Side-chain replacements in a minibinder for a DUF4168 domain-containing protein

The target is a DUF4168 domain-containing protein: MKIRTTAFAILTAGFIASPLAMAQGQPPQEQQQQQQQQPMPQQQEAPEVTDDQINAFVDAYIAVNEVREEYTERLQNADDQEHAQELQQEANDAMTSAIADAGLEIEEYQEVAMAVNADSEIREQVTEMLEERGAL

Starting minibinder: SEIERLAEKALEVLKEFSKENLSLAILIIAKILKRLEDEEPKEFFEEIKREFYDILQNFNFAKNEEELRRVREDQRELLERVLRRVRSQ

Here is the predicted structure of the unmutated complex.
């Protein structure tokens, strides 16, 4: 039962989407005030990603990794939980900014990450781009 | 060992689910990772580091309690693997 998290798994394994897939998202509160059945037709399935989004994702991913490295080093030197919580908020803000600076909304970043997980051609493309930049 | 003590402490912290405890466990795991770098083979250290980076990102981007509960389970699995590794030496 190893959790194999290769470099690709980092892009993809963060959330095992299955249980949250709304299987129980039906409001059990039969009061169904928001009984808008969201039949998937209103929300398209995860949209196909464009080459521009893939390019921006690679830029964002590299910058996010740099934030994670810096945050981890600072966290290793923190001596109390209050400082660690401040560092975590700073890291969240820095990751969000790195994604935005690459031209993506957080939701777009996550959608490309899901596509990398689901589509071996996209995964190979992103891997090659990361290797070209020495980011693996 | 100090790694064992830290891992046991983090697992104890994780018995109660709260965002504060998940954050404290992240801090402890980061300190474990620093010791793993010095005390374990590079391959094992790099494996745990990759898992920790996923946990960190997923904690920061979690949108709801179910996602946070997955983060807690991932933390527990990481810690149990670390314990198994260091106790087998």
């Amino acid at each position: 039962m190893k959790i194999r998290t290769t470099a690709f798994a980092i892009l993809t394994a963060g959330f095992i989407a299955s249980p949250l897939a709304m299987a129980q998202g039906q409001p059990p509160q039969e009061q169904q005030q928001q009984q808008q059945q969201q039949p998937m037709p209103q929300q398209q399935e995860a949209p196909e990603v464009t080459d521009d989004q893939i390019n921006a994702f690679v830029d964002a991913y590299i910058a996010v990794n740099e934030v994670r490295e810096e945050y981890t080093e600072r966290l290793q030197n923190a001596d109390d939980q209050e400082h660690a919580q401040e560092l975590q908020q700073e890291a969240n803000d820095a990751m969000t900014s790195a994604i935005a600076d690459a031209g993506l909304e957080i939701e777009e970043y996550q959608e490309v990450a899901m596509a990398v997980n689901a589509d071996s051609e996209i995964r190979e493309q992103v891997t090659e781009m990361l290797e070209e930049r020495g980011a693996l | 060992s100090e790694i064992e003590r830290l891992a046991e402490k983090a697992l104890e912290v994780l018995k109660e689910f709260s965002k504060e405890n998940l954050s404290l466990a992240i801090l402890i795991i980061a300190k474990i990772l620093k010791r793993l770098e010095d005390e374990e083979p590079k391959e094992f250290f790099e494996e745990i580091k990759r898992e920790f980076y996923d946990i960190l990102q997923n904690f920061n981007f979690a949108k709801n309690e179910e996602e946070l509960r997955r983060v807690r389970e991932d933390q527990r699995e990481l810690l149990e693997r670390v314990l198994r590794r260091v106790r087998s030496q």

All structures and outcomes here are computed predictions, and none has been tested by experiment.

Q: What happens when the starting binder takes p.Glu20Met and p.Leu24Asn in helix 2, with p.Phe59Leu in helix 3?

A: The combination is predicted to be deleterious, so the start remains the running best. Originally, binder Glu20 and Leu24 meet target Gln81, while binder Phe59 grazes target Gln88. The variant cannot be placed reliably on the target, leaving the cause open.

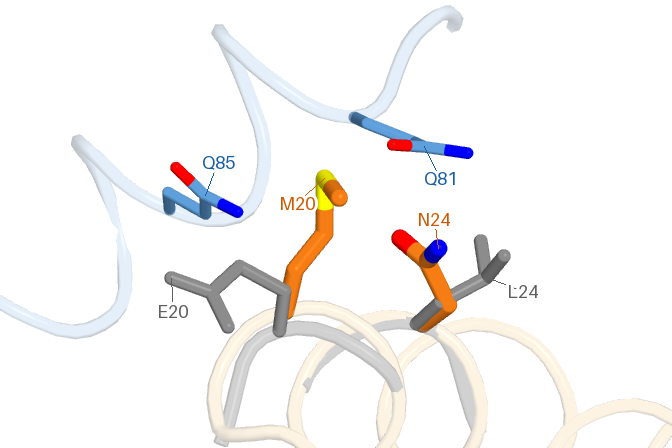
Replacements p.Leu24Asn and p.Glu20Met, with old side chains gray, new ones orange, and target Gln81 and Gln85 blue. Only one of the repeated predictions is pictured each time, with dashes for its possible hydrogen bonds; some don't hold up in repeat predictions, and the text doesn't count them.

Q: How does p.Leu56Phe in helix 3 fare?

A: The modelled interaction gets much stronger, and this becomes the running best. Leucine only brushes target Arg68 and Thr72, whereas phenylalanine rests against target Arg68, Tyr71, Leu75, Gln88 and Ala91. Binder Asn60 also gains contact with target Met95. The larger, flat ring probably fills a partly nonpolar hollow that leucine leaves open.

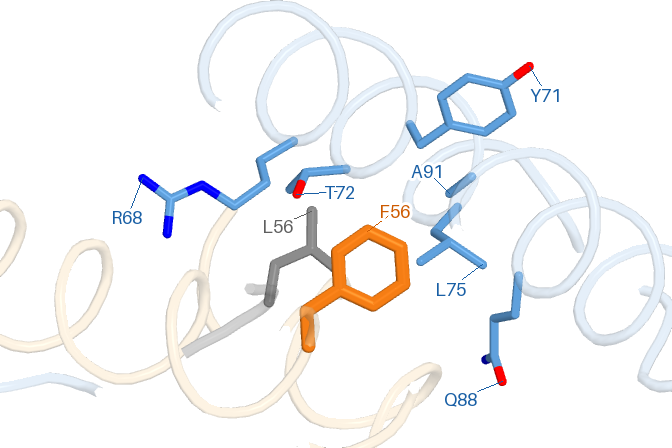
Replacement p.Leu56Phe with target Arg68, Tyr71, Leu75, Gln88 and Ala91.

Q: What about p.Asp54Asn and p.Phe61Val in helix 3, with p.Lys63Tyr in the following loop?

A: This round is predicted to be neutral and is not kept. Position 54 loses its salt bridge to target Arg68, and valine gives up phenylalanine's packing against target Met95 and Ile99. The binder shifts, and its new tyrosine lies against target Ile106, Glu107 and Gln110, so gains may offset losses.

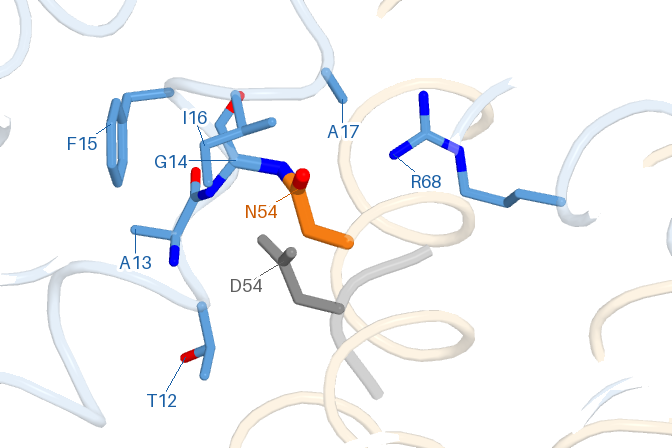
Replacement p.Asp54Asn with target Ala13, Gly14, Phe15 and Arg68.

Q: What does p.Leu24Asn do alone?

A: The modelled interaction gets weaker, so leucine stays. Both side chains sit against target Gln81, and asparagine even adds a hydrogen bond to it. That bond may not repay the cost of stripping water from a polar amide.

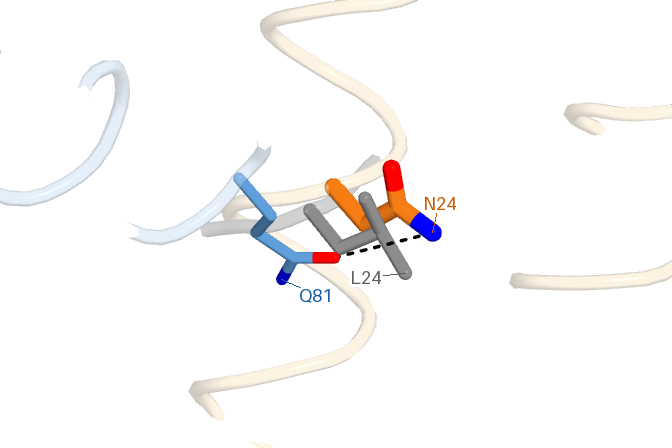
Replacement p.Leu24Asn with target Gln81.

Q: What follows from p.Lys63Arg in the loop?

A: It is predicted to be neutral, and the running best stands. Neither side chain holds a lasting contact with the target and both are positive, which probably explains the indifference.

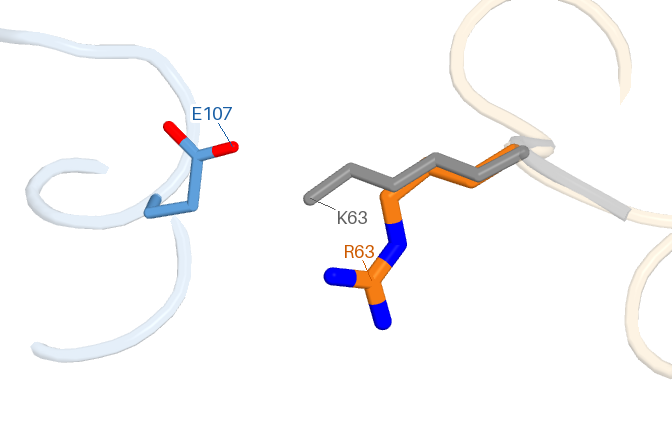
Replacement p.Lys63Arg with target Glu107.

Q: How does the binder respond to p.Lys31Gln in helix 2?

A: The replacement is predicted to be strongly deleterious and is dropped. Lysine hydrogen-bonds to the target backbone at Gln76 and Ala78; glutamine bonds at Leu75 and Gln76 instead. A target helix ends here, and its exposed carbonyl oxygens plausibly favor lysine's reach and positive charge.

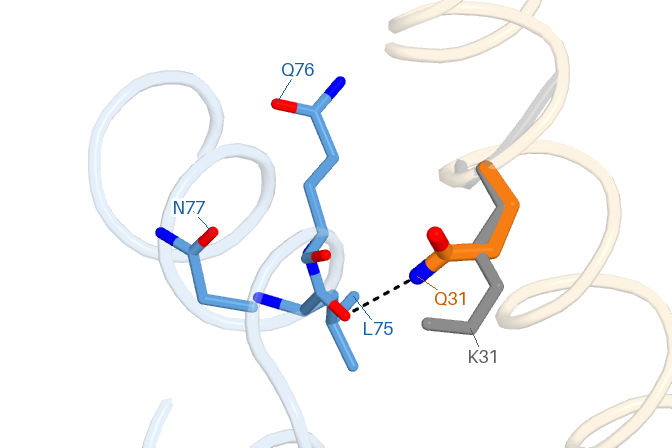
Replacement p.Lys31Gln with target Leu75, Gln76 and Asn77, the old binder overlaid on the new pose.

Q: What comes of combining p.Ile55Phe and p.Gln57Ile in helix 3 with p.Lys63Asn?

A: The modelled interaction gets much weaker, and none is kept. Beforehand, only Gln57 among these binder residues engages the target steadily, hydrogen-bonding to its Arg68 and touching its Met95. Isoleucine's side chain cannot form that bond, but with several replacements and no dependable model of the complex, the cause is uncertain.

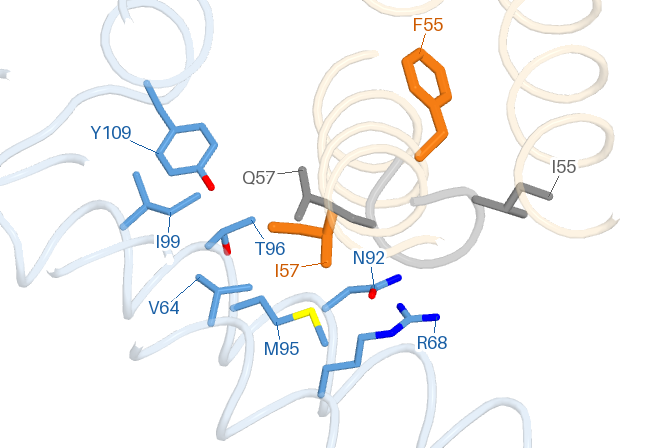
Replacements p.Gln57Ile and p.Ile55Phe with target Val64, Arg68 and Met95.

Q: What is the effect of p.Phe56Trp?

A: It is predicted to be deleterious, so phenylalanine remains. Tryptophan reaches target Thr72 and Met95 but leaves Gln88. The binder moves, losing the salt bridge from its Asp54 to target Arg68 and some packing by its Tyr53 and Asn60. The double ring seems too bulky to fit without disturbing its neighbors.

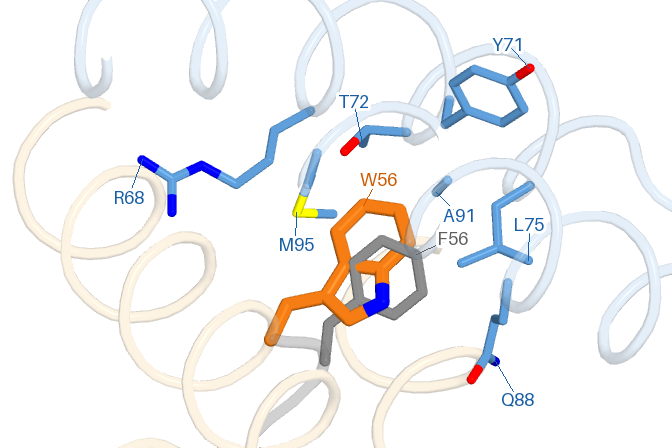
Replacement p.Phe56Trp with target Arg68, Tyr71, Thr72, Leu75 and Met95.

Q: How do p.Leu33His in helix 2, p.Phe61Trp in helix 3 and p.Arg70Met in helix 4 fare together?

A: They are predicted to be strongly deleterious and are discarded. In a shifted pose, histidine hydrogen-bonds to target Gln76, which leucine only skimmed. Tryptophan bonds to target Asn92 and trades packing against target Met95 for Tyr109, while methionine loses arginine's contact with target Pro19. The new bonds apparently fail to compensate, though no single replacement can be blamed.

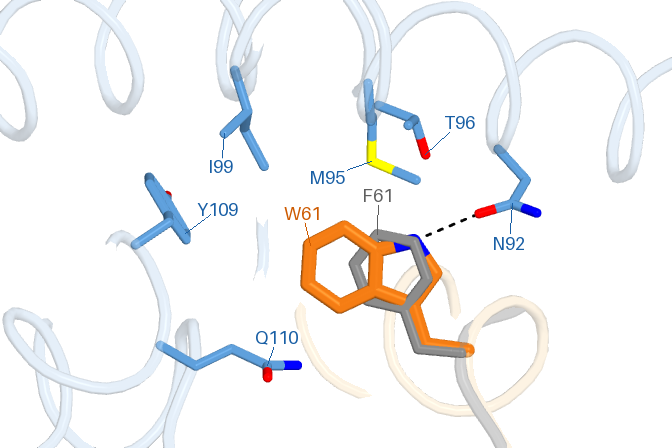
Replacement p.Phe61Trp with target Asn92, Met95, Ile99 and Tyr109, the old binder overlaid on the new pose.

Q: What does p.Lys34Asn in helix 2 bring?

A: The modelled interaction gets weaker, and lysine is retained. Either residue leans on target Gln76, so the contacts do not explain the difference. Lysine's charge near the end of the target helix may matter.

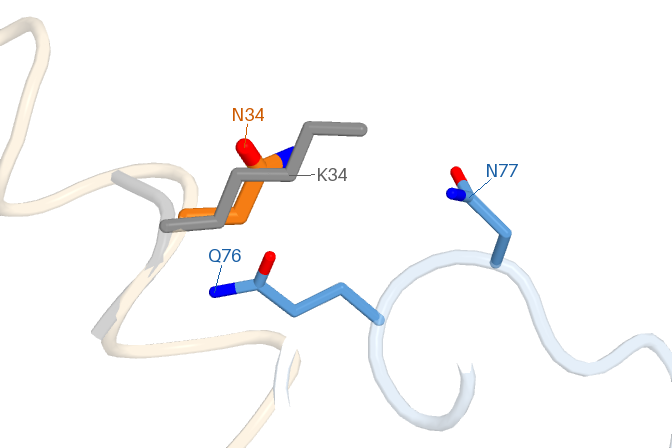
Replacement p.Lys34Asn with target Gln76 and Asn77.

Q: What about p.Arg50Asn and p.Tyr53Glu in helix 3, with p.Arg70Glu in helix 4?

A: The set is predicted to be beneficial, and all three join p.Leu56Phe in the running best. Tyrosine lay against target Arg68, Glu69 and Thr72; the glutamate replacing it concentrates on Arg68, adding a salt bridge and a backbone hydrogen bond. Binder position 50 stays peripheral, and position 70 releases target Pro19. The binder shifts, and its Lys34 bonds to target Asn77. Charge pairing is a plausible reason for the gain, but no replacement is tested alone.

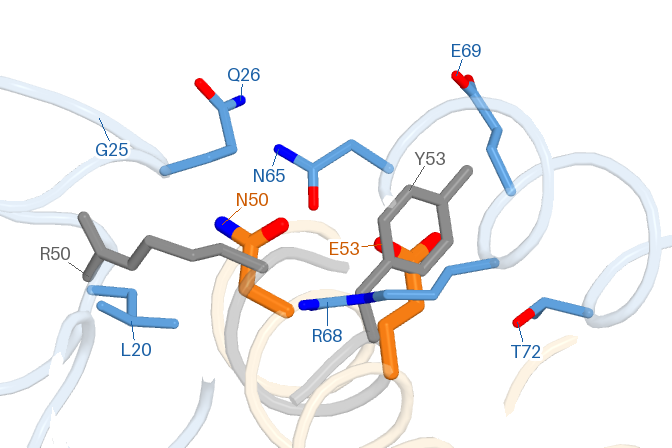
Replacements p.Tyr53Glu and p.Arg50Asn with target Arg68, Glu69 and Thr72.

Q: How does p.Leu24Met compare with this running best?

A: The modelled interaction is about the same, so leucine stays. Methionine covers target Gln81 as leucine does. Given the asparagine result, this position appears to prefer a nonpolar side chain.

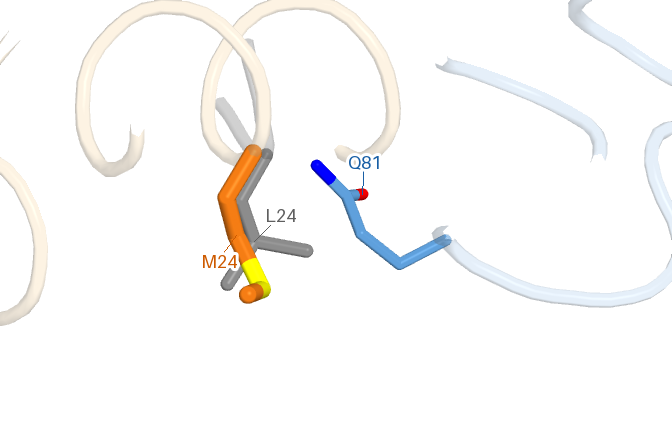
Replacement p.Leu24Met with target Gln81.

Q: What happens with p.Ser23Ala and p.Leu24Gln in helix 2, plus p.Gln57Phe?

A: This round is predicted to be deleterious and is set aside. Alanine loses serine's hydrogen bonds to target Gln88, while the new glutamine still touches target Gln81. As the binder shifts, phenylalanine adds packing against target Val64 and Tyr109 but forfeits the hydrogen bond to target Arg68. Lost polar contacts may outweigh the packing, although the effects cannot be separated.

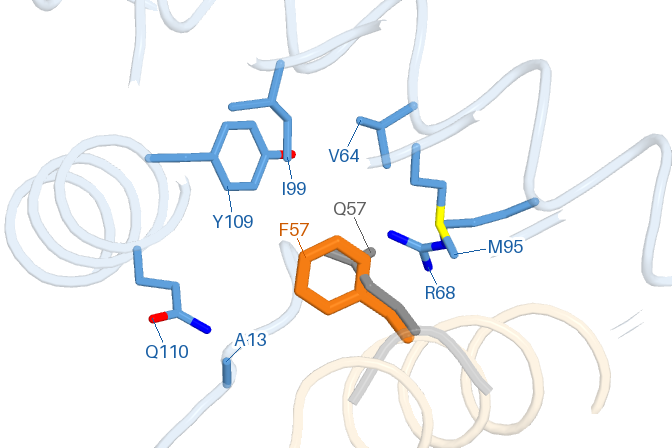
Replacement p.Gln57Phe with target Val64, Arg68, Met95 and Tyr109.

Q: And p.Gln57Lys on its own?

A: The modelled interaction gets far weaker, so glutamine is kept. Lysine touches target Val64 but loses the bond to target Arg68 and the contact with target Met95. It also puts a positive charge beside that arginine, making repulsion a likely contributor.

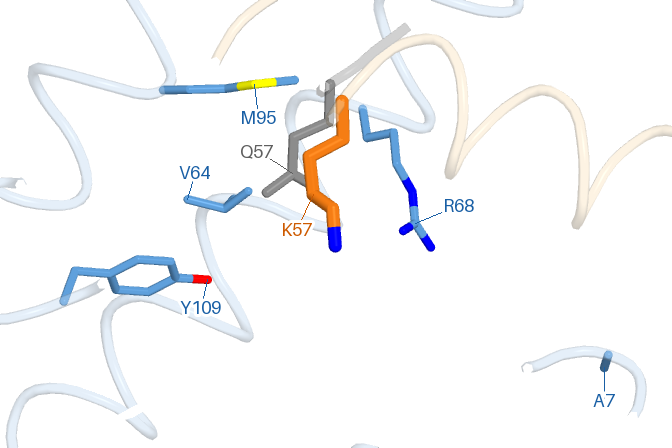
Replacement p.Gln57Lys with target Val64, Arg68 and Met95.

Q: What does p.Phe56Tyr do?

A: It is predicted to be strongly deleterious and is not carried forward. Both rings contact target Tyr71, Leu75, Gln88 and Ala91. However, binder Ser23 loses its backbone hydrogen bond to target Gln88, and binder Glu53 its salt bridge to target Arg68. The added hydroxyl may be hard to accommodate in a snug, largely nonpolar site.

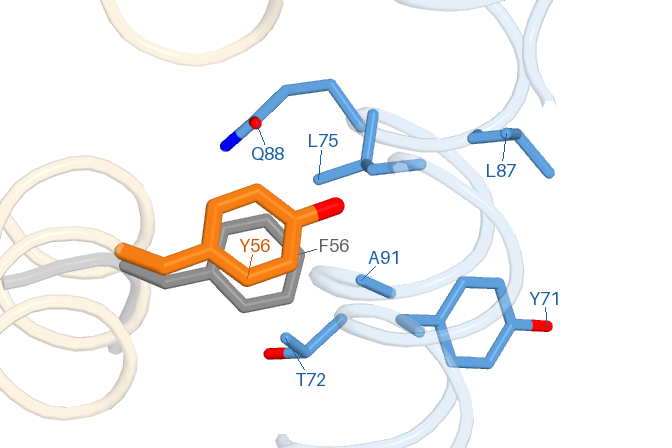
Replacement p.Phe56Tyr with target Tyr71, Leu75, Gln88 and Ala91.

Q: How does p.Ser23Thr fare?

A: It is predicted to be neutral, and serine stays. Threonine keeps a hydroxyl bonded to target Gln88 and adds packing against target Ala84 and Gln85, but the backbone hydrogen bond disappears as the binder shifts. These changes seem to balance.

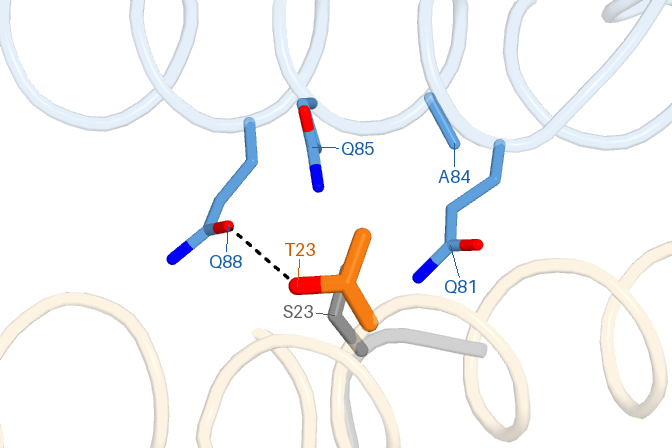
Replacement p.Ser23Thr with target Ala84, Gln85 and Gln88.

The overall best design carries p.Arg50Asn, p.Tyr53Glu, p.Leu56Phe and p.Arg70Glu. Its interface is predicted with confidence, and its modelled interaction is much stronger than the starting binder's.

Final minibinder: SEIERLAEKALEVLKEFSKENLSLAILIIAKILKRLEDEEPKEFFEEIKNEFEDIFQNFNFAKNEEELREVREDQRELLERVLRRVRSQ

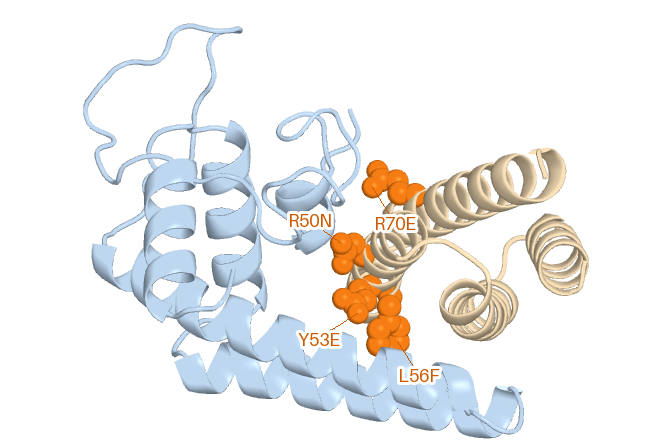
The final complex, with the target pale blue, the binder pale orange and side chains differing from the start as orange spheres.

On binder helix 3, the predictions favor phenylalanine at 56, seated against target Tyr71, Leu75, Gln88 and Ala91, over leucine, tryptophan or tyrosine. Around target Arg68 they favor acidic or neutral hydrogen-bonding partners, supplied by binder Glu53, Asp54 and Gln57. Binder Phe61 covers the nonpolar target residues Met95, Ile99 and Ile106. The evidence for positions 53, 54 and 61 comes only from combined replacements.

On binder helix 2, they favor a small hydroxyl-bearing residue at 23 for target Gln88, leucine or methionine at 24 against target Gln81, and lysines at 31 and 34 near target Gln76. They argue against exchanging those lysines or Leu24 for amides, placing a positive charge at 57, and adding bulk or hydrogen bonds at the expense of existing contacts.